Side-chain choices in a nanobody against ribosomal protein eL30

Target, large ribosomal subunit protein eL30: MDINRELRSAIGTGNVQLGTSQCREAVAAGKAKLVLLARNCPAAAVEDIERGEVPVYHFDGTNADLGIACGKPFGISAVTILDGGNSEILGLCATL

Starting nanobody (VHH): DVQLVESGGGLVQPGGSLRLSCAASGFTFSTVNTGWFRQAPGKEREFIGAIRNIGDRTYYAVSEKGRFTISRDNSKNTLYLQMNSLRPEDTAVYYCAAARERLFSRAAKFYKYWGQGTLVTVSS

Predicted complex (target, then binder):
């Protein structure tokens, strides 16, 4: 799977929230299907998000790298997938 | 074939300690995150905690109050659960489980491989 391609597809065709504040809100509302966290996501945010049952994918890159993966000119510490759209991004948390 | 085998369960008195082991075979152990779950009779399977494939990060269920410690030894393909200050409510079948590298979840459905479990009974 090309994560960058699938993230950009999810952003373009699905429902994706960017940033730790929106992530916490979506997880608390029970709407988050998958969260991707940058390697340098602040520990307190990681702990809050991992306290829930939403699957968390630890992205192999910093917030700068995750921003680039999302096609954004700024760093992104958390990406929340509510609806993958036409993407295959939810394959990261598929069982077997 | 992929196999996870728990051991170390048994009868222990309240206040006692046990160390559970989970021996892995049939796959590259260092490429998976692993965790421990337990299931008491008549209850839902409960998440205990998980540890990253290289052992650099652990997390635990909030109900765990520092009594349990998860560790792993990739050179021996083994996952461990150290349980201290055991109580009768800790009586359960304990399971080890493995998930994809980089995926963390408290939910059992995201774990790919499962052991058959080892019974821990805490009783006087």
């Amino acid at each position: 799977m090309d994560i960058n391609r699938e993230l950009r597809s999810a952003i373009g065709t699905g429902n994706v929230q960017l940033g730790t504040s929106q992530c916490r809100e979506a997880v608390a509302a029970g709407k988050a299907k998958l969260v991707l966290l940058a390697r340098n996501c602040p520990a307190a945010a990681v702990e809050d998000i991992e306290r829930g049952e939403v699957p968390v994918y630890h992205f192999d890159g910093t917030n700068a790298d995750l921003g680039i993966a999302c096609g954004k000119p700024f760093g992104i510490s958390a990406v929340t997938i509510l609806d993958g759209g036409n993407s295959e991004i939810l394959g990261l948390c598929a069982t077997l | 074939d992929v196999q996870l085998v728990e051991s170390g369960g048994g009868l222990v008195q309240p206040g006692g300690s046990l160390r559970l082991s989970c021996a892995a075979s049939g796959f590259t152990f260092s490429t998976v995150n692993t965790g421990w779950f337990r299931q008491a009779p008549g209850k839902e399977r409960e998440f205990i905690g998980a540890i990253r494939n290289i052992g650099d990060r652990t997390y635990y269920a909030v109900s765990e109050k520092g009594r349990f410690t998860i560790s792993r030894d990739n050179s021996k393909n083994t996952l461990y659960l150290q349980m201290n200050s055991l109580r009768p409510e800790d009586t359960a079948v304990y399971y080890c489980a493995a998930a994809r590298e980089r995926l963390f979840s408290r939910a059992a459905k995201f774990y790919k491989y499962w052991g058959q479990g080892t019974l821990v009974t805490v009783s006087s």

The site on eL30 centres on a strand, Val56 to His58, flanked by the loop residues Pro55 and Asp60. Nearby lie a helix bearing Glu50 and Arg51, the loop that follows through Gly52 and Glu53, and the C-terminal stretch from Leu92 to Leu96. The nanobody engages this surface mainly through CDR3, while CDR2 reaches the target's Glu50. Numbering is sequential along each chain and follows no antibody scheme.

All structures and effects described here are computed, not measured, with each outcome resting on how a structure prediction model rates the interface. Each mutant is made from, and compared with, the best design so far, called the incumbent.

1. Q: Binder Thr34 in CDR1 has no steady target contact. Arg102 in CDR3 lies against target Tyr57, His58 and Asp60, forming a salt bridge with Asp60 and a backbone-to-backbone hydrogen bond with His58. What do T34S and R102G do together? A: The pair is predicted to be harmless, and the starting design remains the incumbent. Gly102 keeps the backbone bond, which needs no side chain, and binder Arg106 gains contact with target Glu50. The contacts do not clearly explain why losing the salt bridge costs so little.

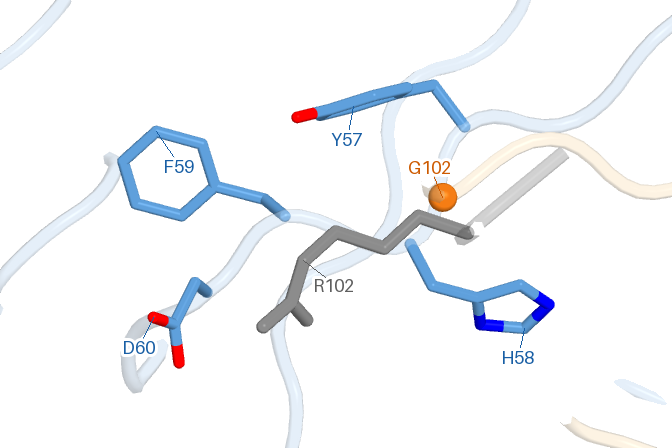
R102G beside target Tyr57, His58 and Asp60, with the old side chain gray, the new one orange and target residues blue. In every panel, a dashed line is a polar contact in that particular model; a bond that most other predictions lack is treated as absent in the text.

2. Q: In CDR3, Ser105 hydrogen-bonds to the backbone of target Glu53 and touches Pro55, while binder Arg106 rests on target Arg51 and bonds to its backbone. How does S105N with R106K fare? A: It ranks far lower and is dropped. The model cannot place this mutant with confidence, so its contacts are unknown. Both mutations look conservative, but each changes the reach of a hydrogen-bond donor, and either could be responsible.

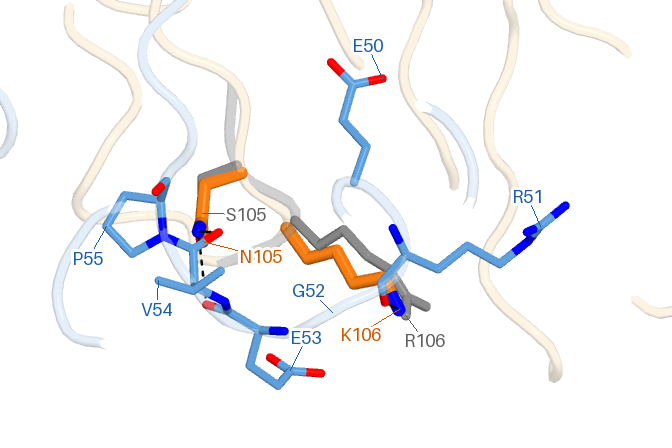
S105N and R106K with the target stretch from Glu50 to Pro55.

3. Q: Leu103 in CDR3 sits against target Pro55, Tyr57 and Cys93. What is the effect of L103R? A: The mutation is predicted to be very harmful, so leucine stays. No reliable binding geometry emerges. These target residues form a largely nonpolar patch, where a long, charged side chain would probably shed water without finding a compensating partner.

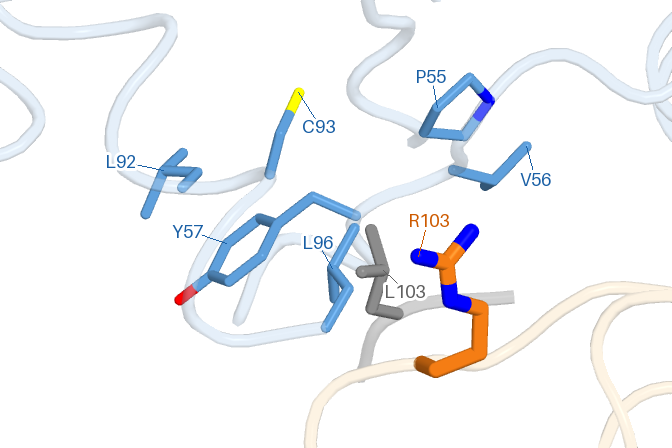
L103R near target Pro55, Tyr57, Leu92 and Cys93.

4. Q: Tyr59 in CDR2 touches target Glu50, and Phe104 in CDR3 pairs its backbone with that of target Val56. What follows from Y59M and F104Y? A: The mutant is predicted to bind much more weakly and is set aside. Its placement on the target is uncertain. The added hydroxyl at binder position 104 might disturb the backbone pairing, or the ring at 59 might be missed; the two cannot be separated here.

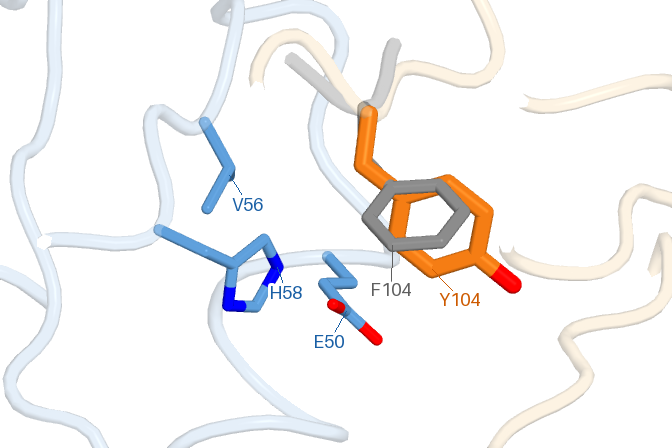
F104Y with target Glu50, Val56 and His58.

5. Q: What happens when L103D puts a short acidic side chain where the binder's leucine meets target Pro55, Tyr57 and Cys93? A: This mutant underperforms badly in silico, and the incumbent stands. There is no trustworthy complex to inspect. With both charges faring poorly, the likely problem is placing any charge against this nonpolar patch.

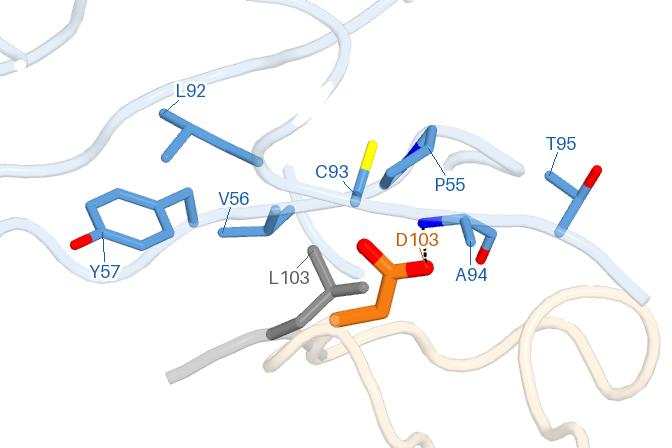
L103D among target Pro55, Tyr57 and Leu92 to Thr95.

6. Q: Binder Arg102 contacts target Tyr57 and His58 and pairs its charge with Asp60. How does R102L compare? A: It ranks lower and is not kept. Leu102 still touches Tyr57 and holds the backbone bond to His58, but loses the salt bridge and the packing against His58 and Asp60. Those losses may contribute, although glycine gives them up in mutant 1 without an evident penalty, so they cannot be the whole explanation.

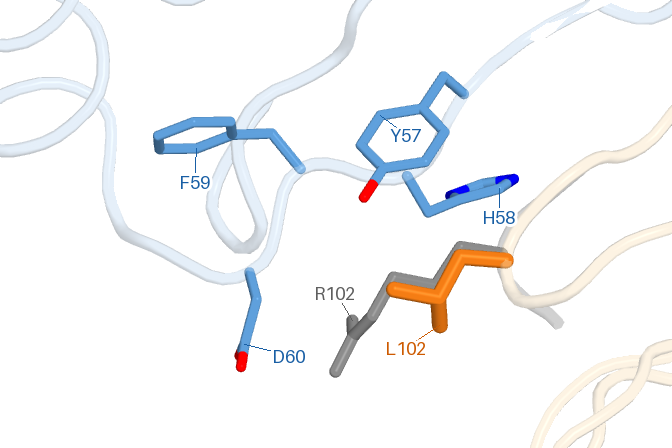
R102L alongside target Tyr57 to Asp60.

7. Q: Binder Ser105 sits by target Pro55 and bonds to the Glu53 backbone, while Lys112, later in CDR3, touches target Leu96. What do S105W and K112Q do? A: Together they are expected to reduce affinity sharply, and neither is carried forward. The prediction settles on no dependable arrangement. Tryptophan may be too bulky for a position so near the target backbone, though K112Q could also contribute.

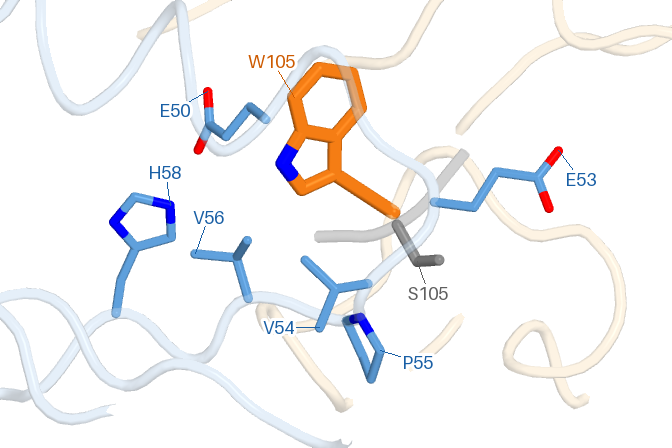
S105W laid onto the earlier design's pose, near target Glu53, Val54 and Pro55.

8. Q: Asn33 in CDR1 makes no consistent contact, and Arg106 in CDR3 lies on target Arg51 and bonds to its backbone. How does N33Y with R106I fare? A: It outperforms the starting design in silico and becomes the incumbent. Tyr33 packs against target His58 and hydrogen-bonds to it, while Ile106 rests on target Gly52 and Glu53. Tyrosine plausibly spans a gap that asparagine cannot, and isoleucine avoids setting two positive charges side by side. Neither mutation can take the credit alone.

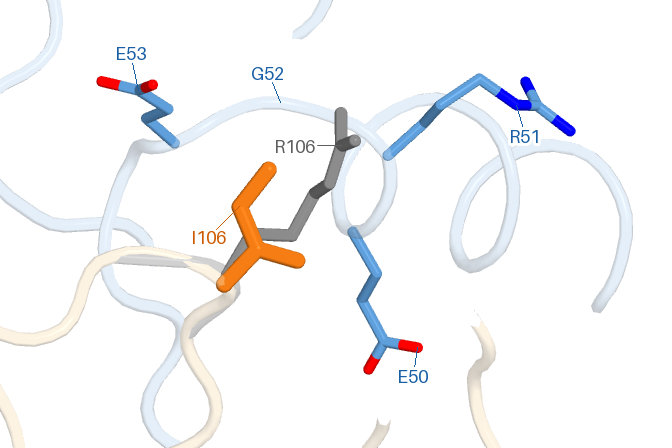
R106I next to target Glu50, Arg51, Gly52 and Glu53.

9. Q: In this incumbent, binder Arg102 still lies along target Tyr57, His58 and Asp60, with an additional hydrogen bond to the His58 backbone. What does R102F change? A: It is predicted to be harmless but no improvement, so arginine stays. Phe102 retains the Tyr57 contact and the backbone pairing with His58. Elsewhere, binder Lys112 shifts from target Leu96 to Thr95, and binder Ser105 and Phe110 lose their packing against target Pro55 and Cys93, respectively. An aromatic ring against Tyr57 may offset the lost salt bridge better than leucine does.

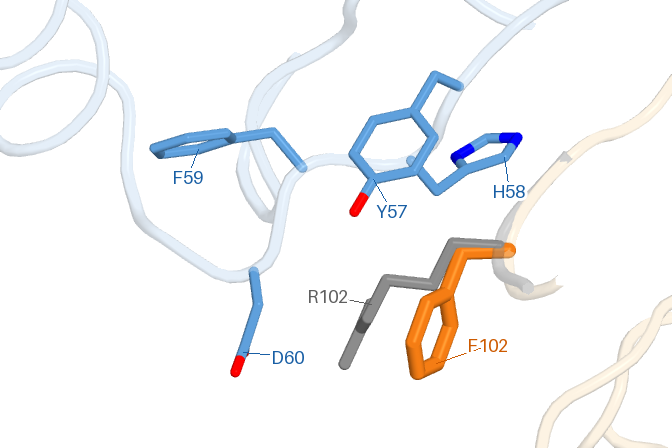
R102F with target Tyr57, His58, Phe59 and Asp60.

10. Q: What if R102G alone removes the binder side chain that meets target Tyr57, His58 and Asp60? A: Weaker binding is predicted, and the incumbent holds. Gly102 keeps only the backbone bond to His58. Binder Arg57 loses its salt bridge with target Glu50 and binder Lys112 leaves target Leu96, although binder Arg100 gains a bond to the backbone of target Gly91. The contrast with mutant 1 suggests that the cost of glycine depends on the surrounding sequence.

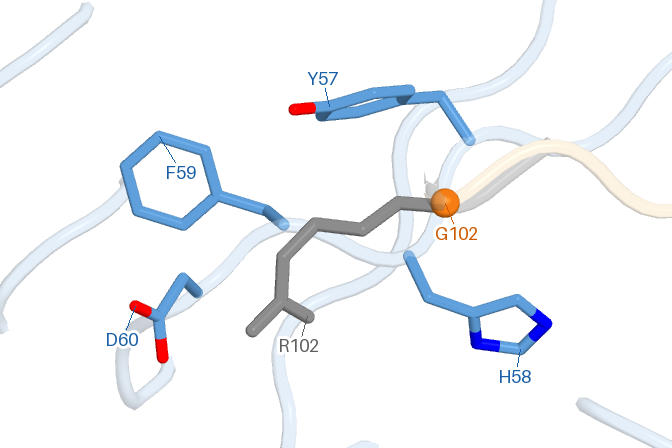
R102G against the target segment from Tyr57 to Asp60.

11. Q: L103S places a small, uncharged polar residue where binder Leu103 touches target Pro55, Tyr57 and Cys93. Where does it rank? A: It ranks far lower and is discarded. Ser103 hydrogen-bonds to the backbone of target Leu92 but loses the leucine's packing, and binder Arg100 loses its bond to target Ala94. Taken with the arginine and aspartate mutants, this points to a need for hydrophobic bulk that a hydrogen bond does not replace.

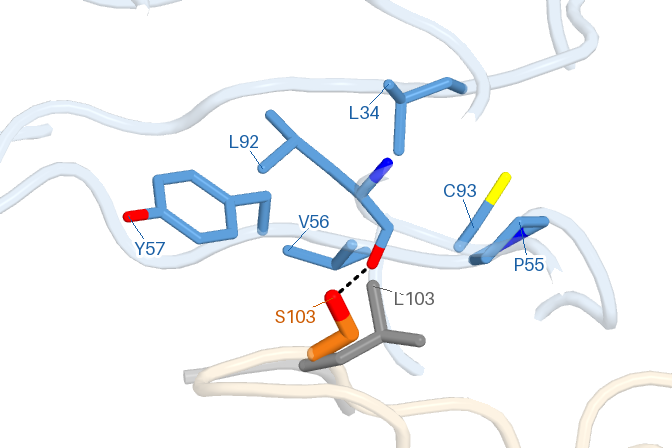
L103S with target Leu34, Pro55, Tyr57, Leu92 and Cys93.

12. Q: Arg100, early in CDR3, hydrogen-bonds to the backbone of target Ala94. What is the effect of R100P? A: The mutation is predicted to be helpful and is carried into a new incumbent. Pro100 only grazes target Leu92, Ala94 and Thr95. Binder Lys112 gains contact with target Thr95, while binder Tyr33 loses its hydrogen bond to target His58. These contacts hardly explain the gain; proline's restricted backbone may hold the loop in a suitable shape.

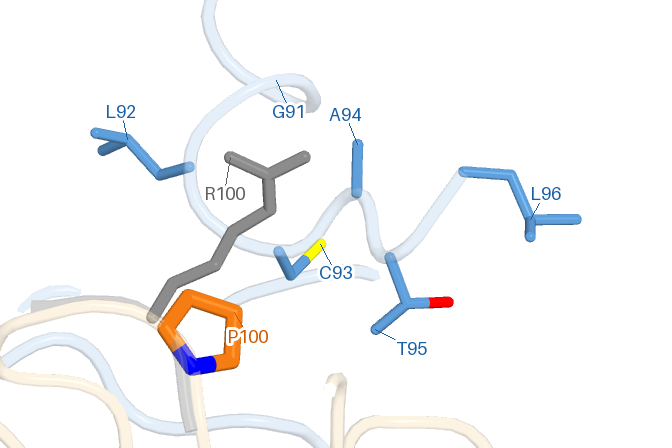
R100P beside the target stretch from Gly91 to Leu96.

13. Q: Arg57 in CDR2 forms a salt bridge with target Glu50. Binder Phe104 now touches that glutamate too, besides pairing with the backbone of target Val56. What do R57N and F104V do? A: They are expected to reduce affinity and are not adopted. Asn57 has no stable contact, and Val104 keeps just the backbone bond. Binder Arg52 and Arg102 gain packing against target His58, and binder Ile54 against target Arg39, while binder Lys112 leaves target Thr95. Both mutations withdraw contacts from Glu50, a plausible cause that cannot be assigned to either alone.

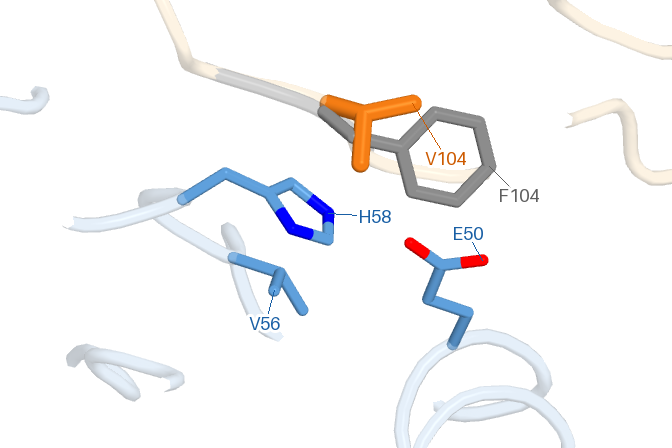
F104V near target Glu50, Val56 and His58.

14. Q: Binder Thr34 still lacks a steady partner, and Arg102 engages target Tyr57, Asp60 and the His58 backbone. How do T34S and R102G fare in the present incumbent? A: The mutant underperforms in silico and is dropped. Ser34 makes no lasting contact, and Gly102 retains only its backbone pairing with His58. The same pair is neutral in mutant 1, so the arginine may matter more once other parts of the interface have changed.

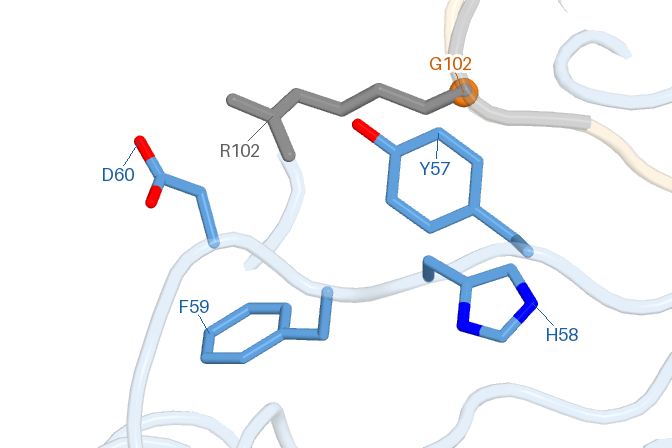
R102G with target Tyr57, His58 and Asp60.

15. Q: Binder Pro100 only brushes target Leu92, Ala94 and Thr95. What does P100I do? A: It is predicted to be harmful, so proline stays. Ile100 makes similarly faint contact, with target Gly91, Leu92 and Ala94. Binder Tyr33 regains its hydrogen bond to target His58, but binder Arg102 and Lys112 lose their packing against target Tyr57 and Thr95, respectively. This fits the idea that proline contributes loop shape more than nonpolar surface.

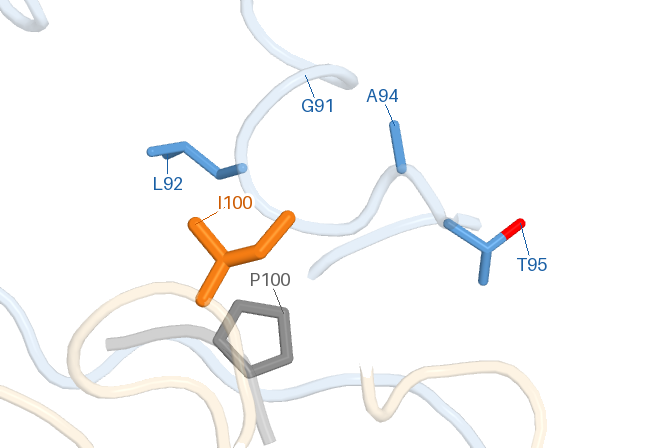
P100I near target Gly91, Leu92, Ala94 and Thr95.

16. Q: In CDR3, Phe110 lies against target Pro55 and Cys93, and Lys112 against target Thr95. How does F110Y with K112Y compare? A: It is predicted to bind more tightly and becomes the incumbent. Tyr110 keeps the same partners, while Tyr112 covers both Thr95 and Leu96. At target His58, binder Tyr33 recovers its hydrogen bond and binder Arg52 makes contact. A broad ring may suit the target's C-terminal tail better than a flexible lysine, though neither mutation is tested separately.

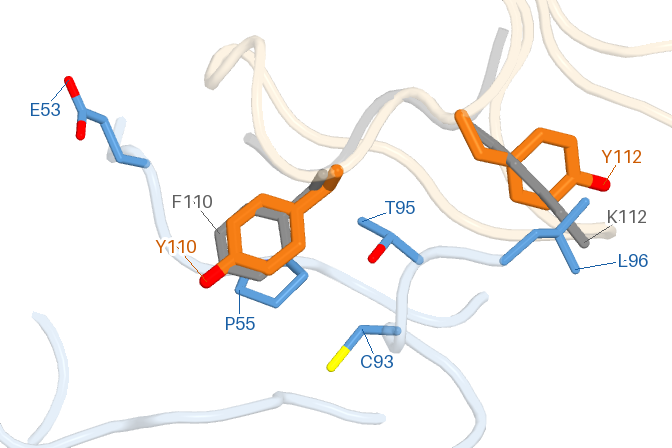
F110Y and K112Y with target Pro55, Cys93, Thr95 and Leu96.

17. Q: Binder Arg102 engages target Tyr57, His58 and Asp60, and binder Ile106 rests on target Gly52 and Glu53. What follows from R102G and I106R? A: The mutant ranks lower, leaving the incumbent in place. Gly102 keeps only the backbone bond. Arg106 bonds to the backbones of target Glu50 and Arg51 and touches Arg51 and Glu53. Binder Tyr59 gains a hydrogen bond to target Glu50, while binder Arg52 leaves target His58. Given mutant 10, glycine could account for the decline, so the effect of I106R remains uncertain.

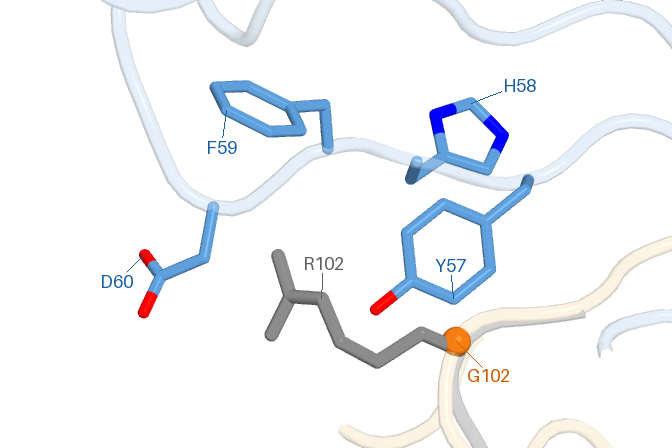
R102G alongside target Tyr57, His58, Phe59 and Asp60.

18. Q: Binder Phe104 touches target Glu50 and pairs with the Val56 backbone, while binder Ile106 meets target Gly52 and Glu53. What do F104L and I106V do? A: They rank about level with the incumbent, which is retained. Leu104 keeps those contacts and adds target His58, and Val106 adds target Arg51 to the isoleucine's partners. Binder Val62 also reaches Arg51, while binder Arg52 loses target His58. Smaller hydrophobic residues seem acceptable here when the packing is preserved.

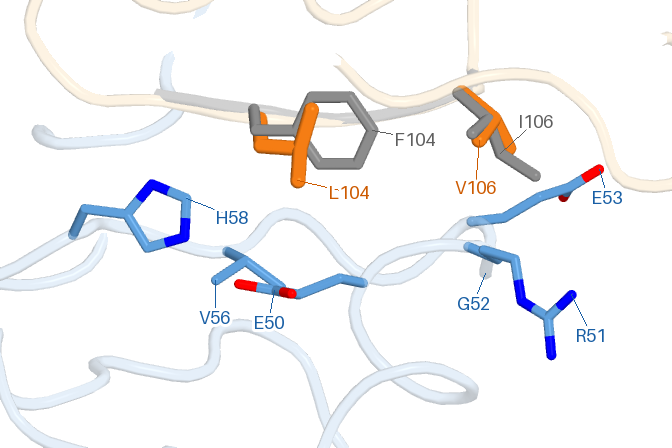
F104L and I106V with target Glu50 to Glu53, Val56 and His58.

The best design overall is mutant 16, which carries N33Y, R100P, R106I, F110Y and K112Y. It ranks far higher than the start, and its interface is predicted with confidence.

Its sequence: DVQLVESGGGLVQPGGSLRLSCAASGFTFSTVYTGWFRQAPGKEREFIGAIRNIGDRTYYAVSEKGRFTISRDNSKNTLYLQMNSLRPEDTAVYYCAAAPERLFSIAAKYYYYWGQGTLVTVSS

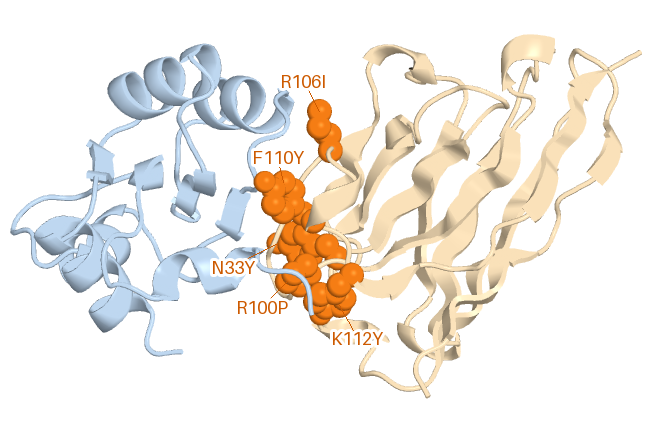
The whole final complex, with the target pale blue, the binder pale orange and side chains that differ from the start as orange spheres.

Against eL30, the predictions favor a CDR3 whose backbone at positions 102 and 104 pairs with target His58 and Val56. Between them, binder Leu103 shows the clearest side-chain preference, supplying hydrophobic bulk against target Pro55, Tyr57 and Cys93. Arginine at binder position 102 adds a salt bridge to target Asp60, though phenylalanine ranks similarly where tested. Position 104 accepts phenylalanine or, alongside Val106, leucine.

Around this core, the favored binder has Tyr33 at target His58, Arg57 opposite target Glu50, a small polar Ser105 and a branched hydrophobic residue at 106 by target Glu53, and tyrosines at 110 and 112 over target Pro55 and the C-terminal stretch. Proline is preferred at binder position 100, probably for its shape.

The predictions argue against charged or small polar residues at binder position 103, leucine at 102, glycine at 102 in the improved designs, and isoleucine in place of Pro100. Replacing binder Arg57, Tyr59 or Ser105, or putting tyrosine or valine at 104, also calls for caution, although that evidence comes only from paired mutations.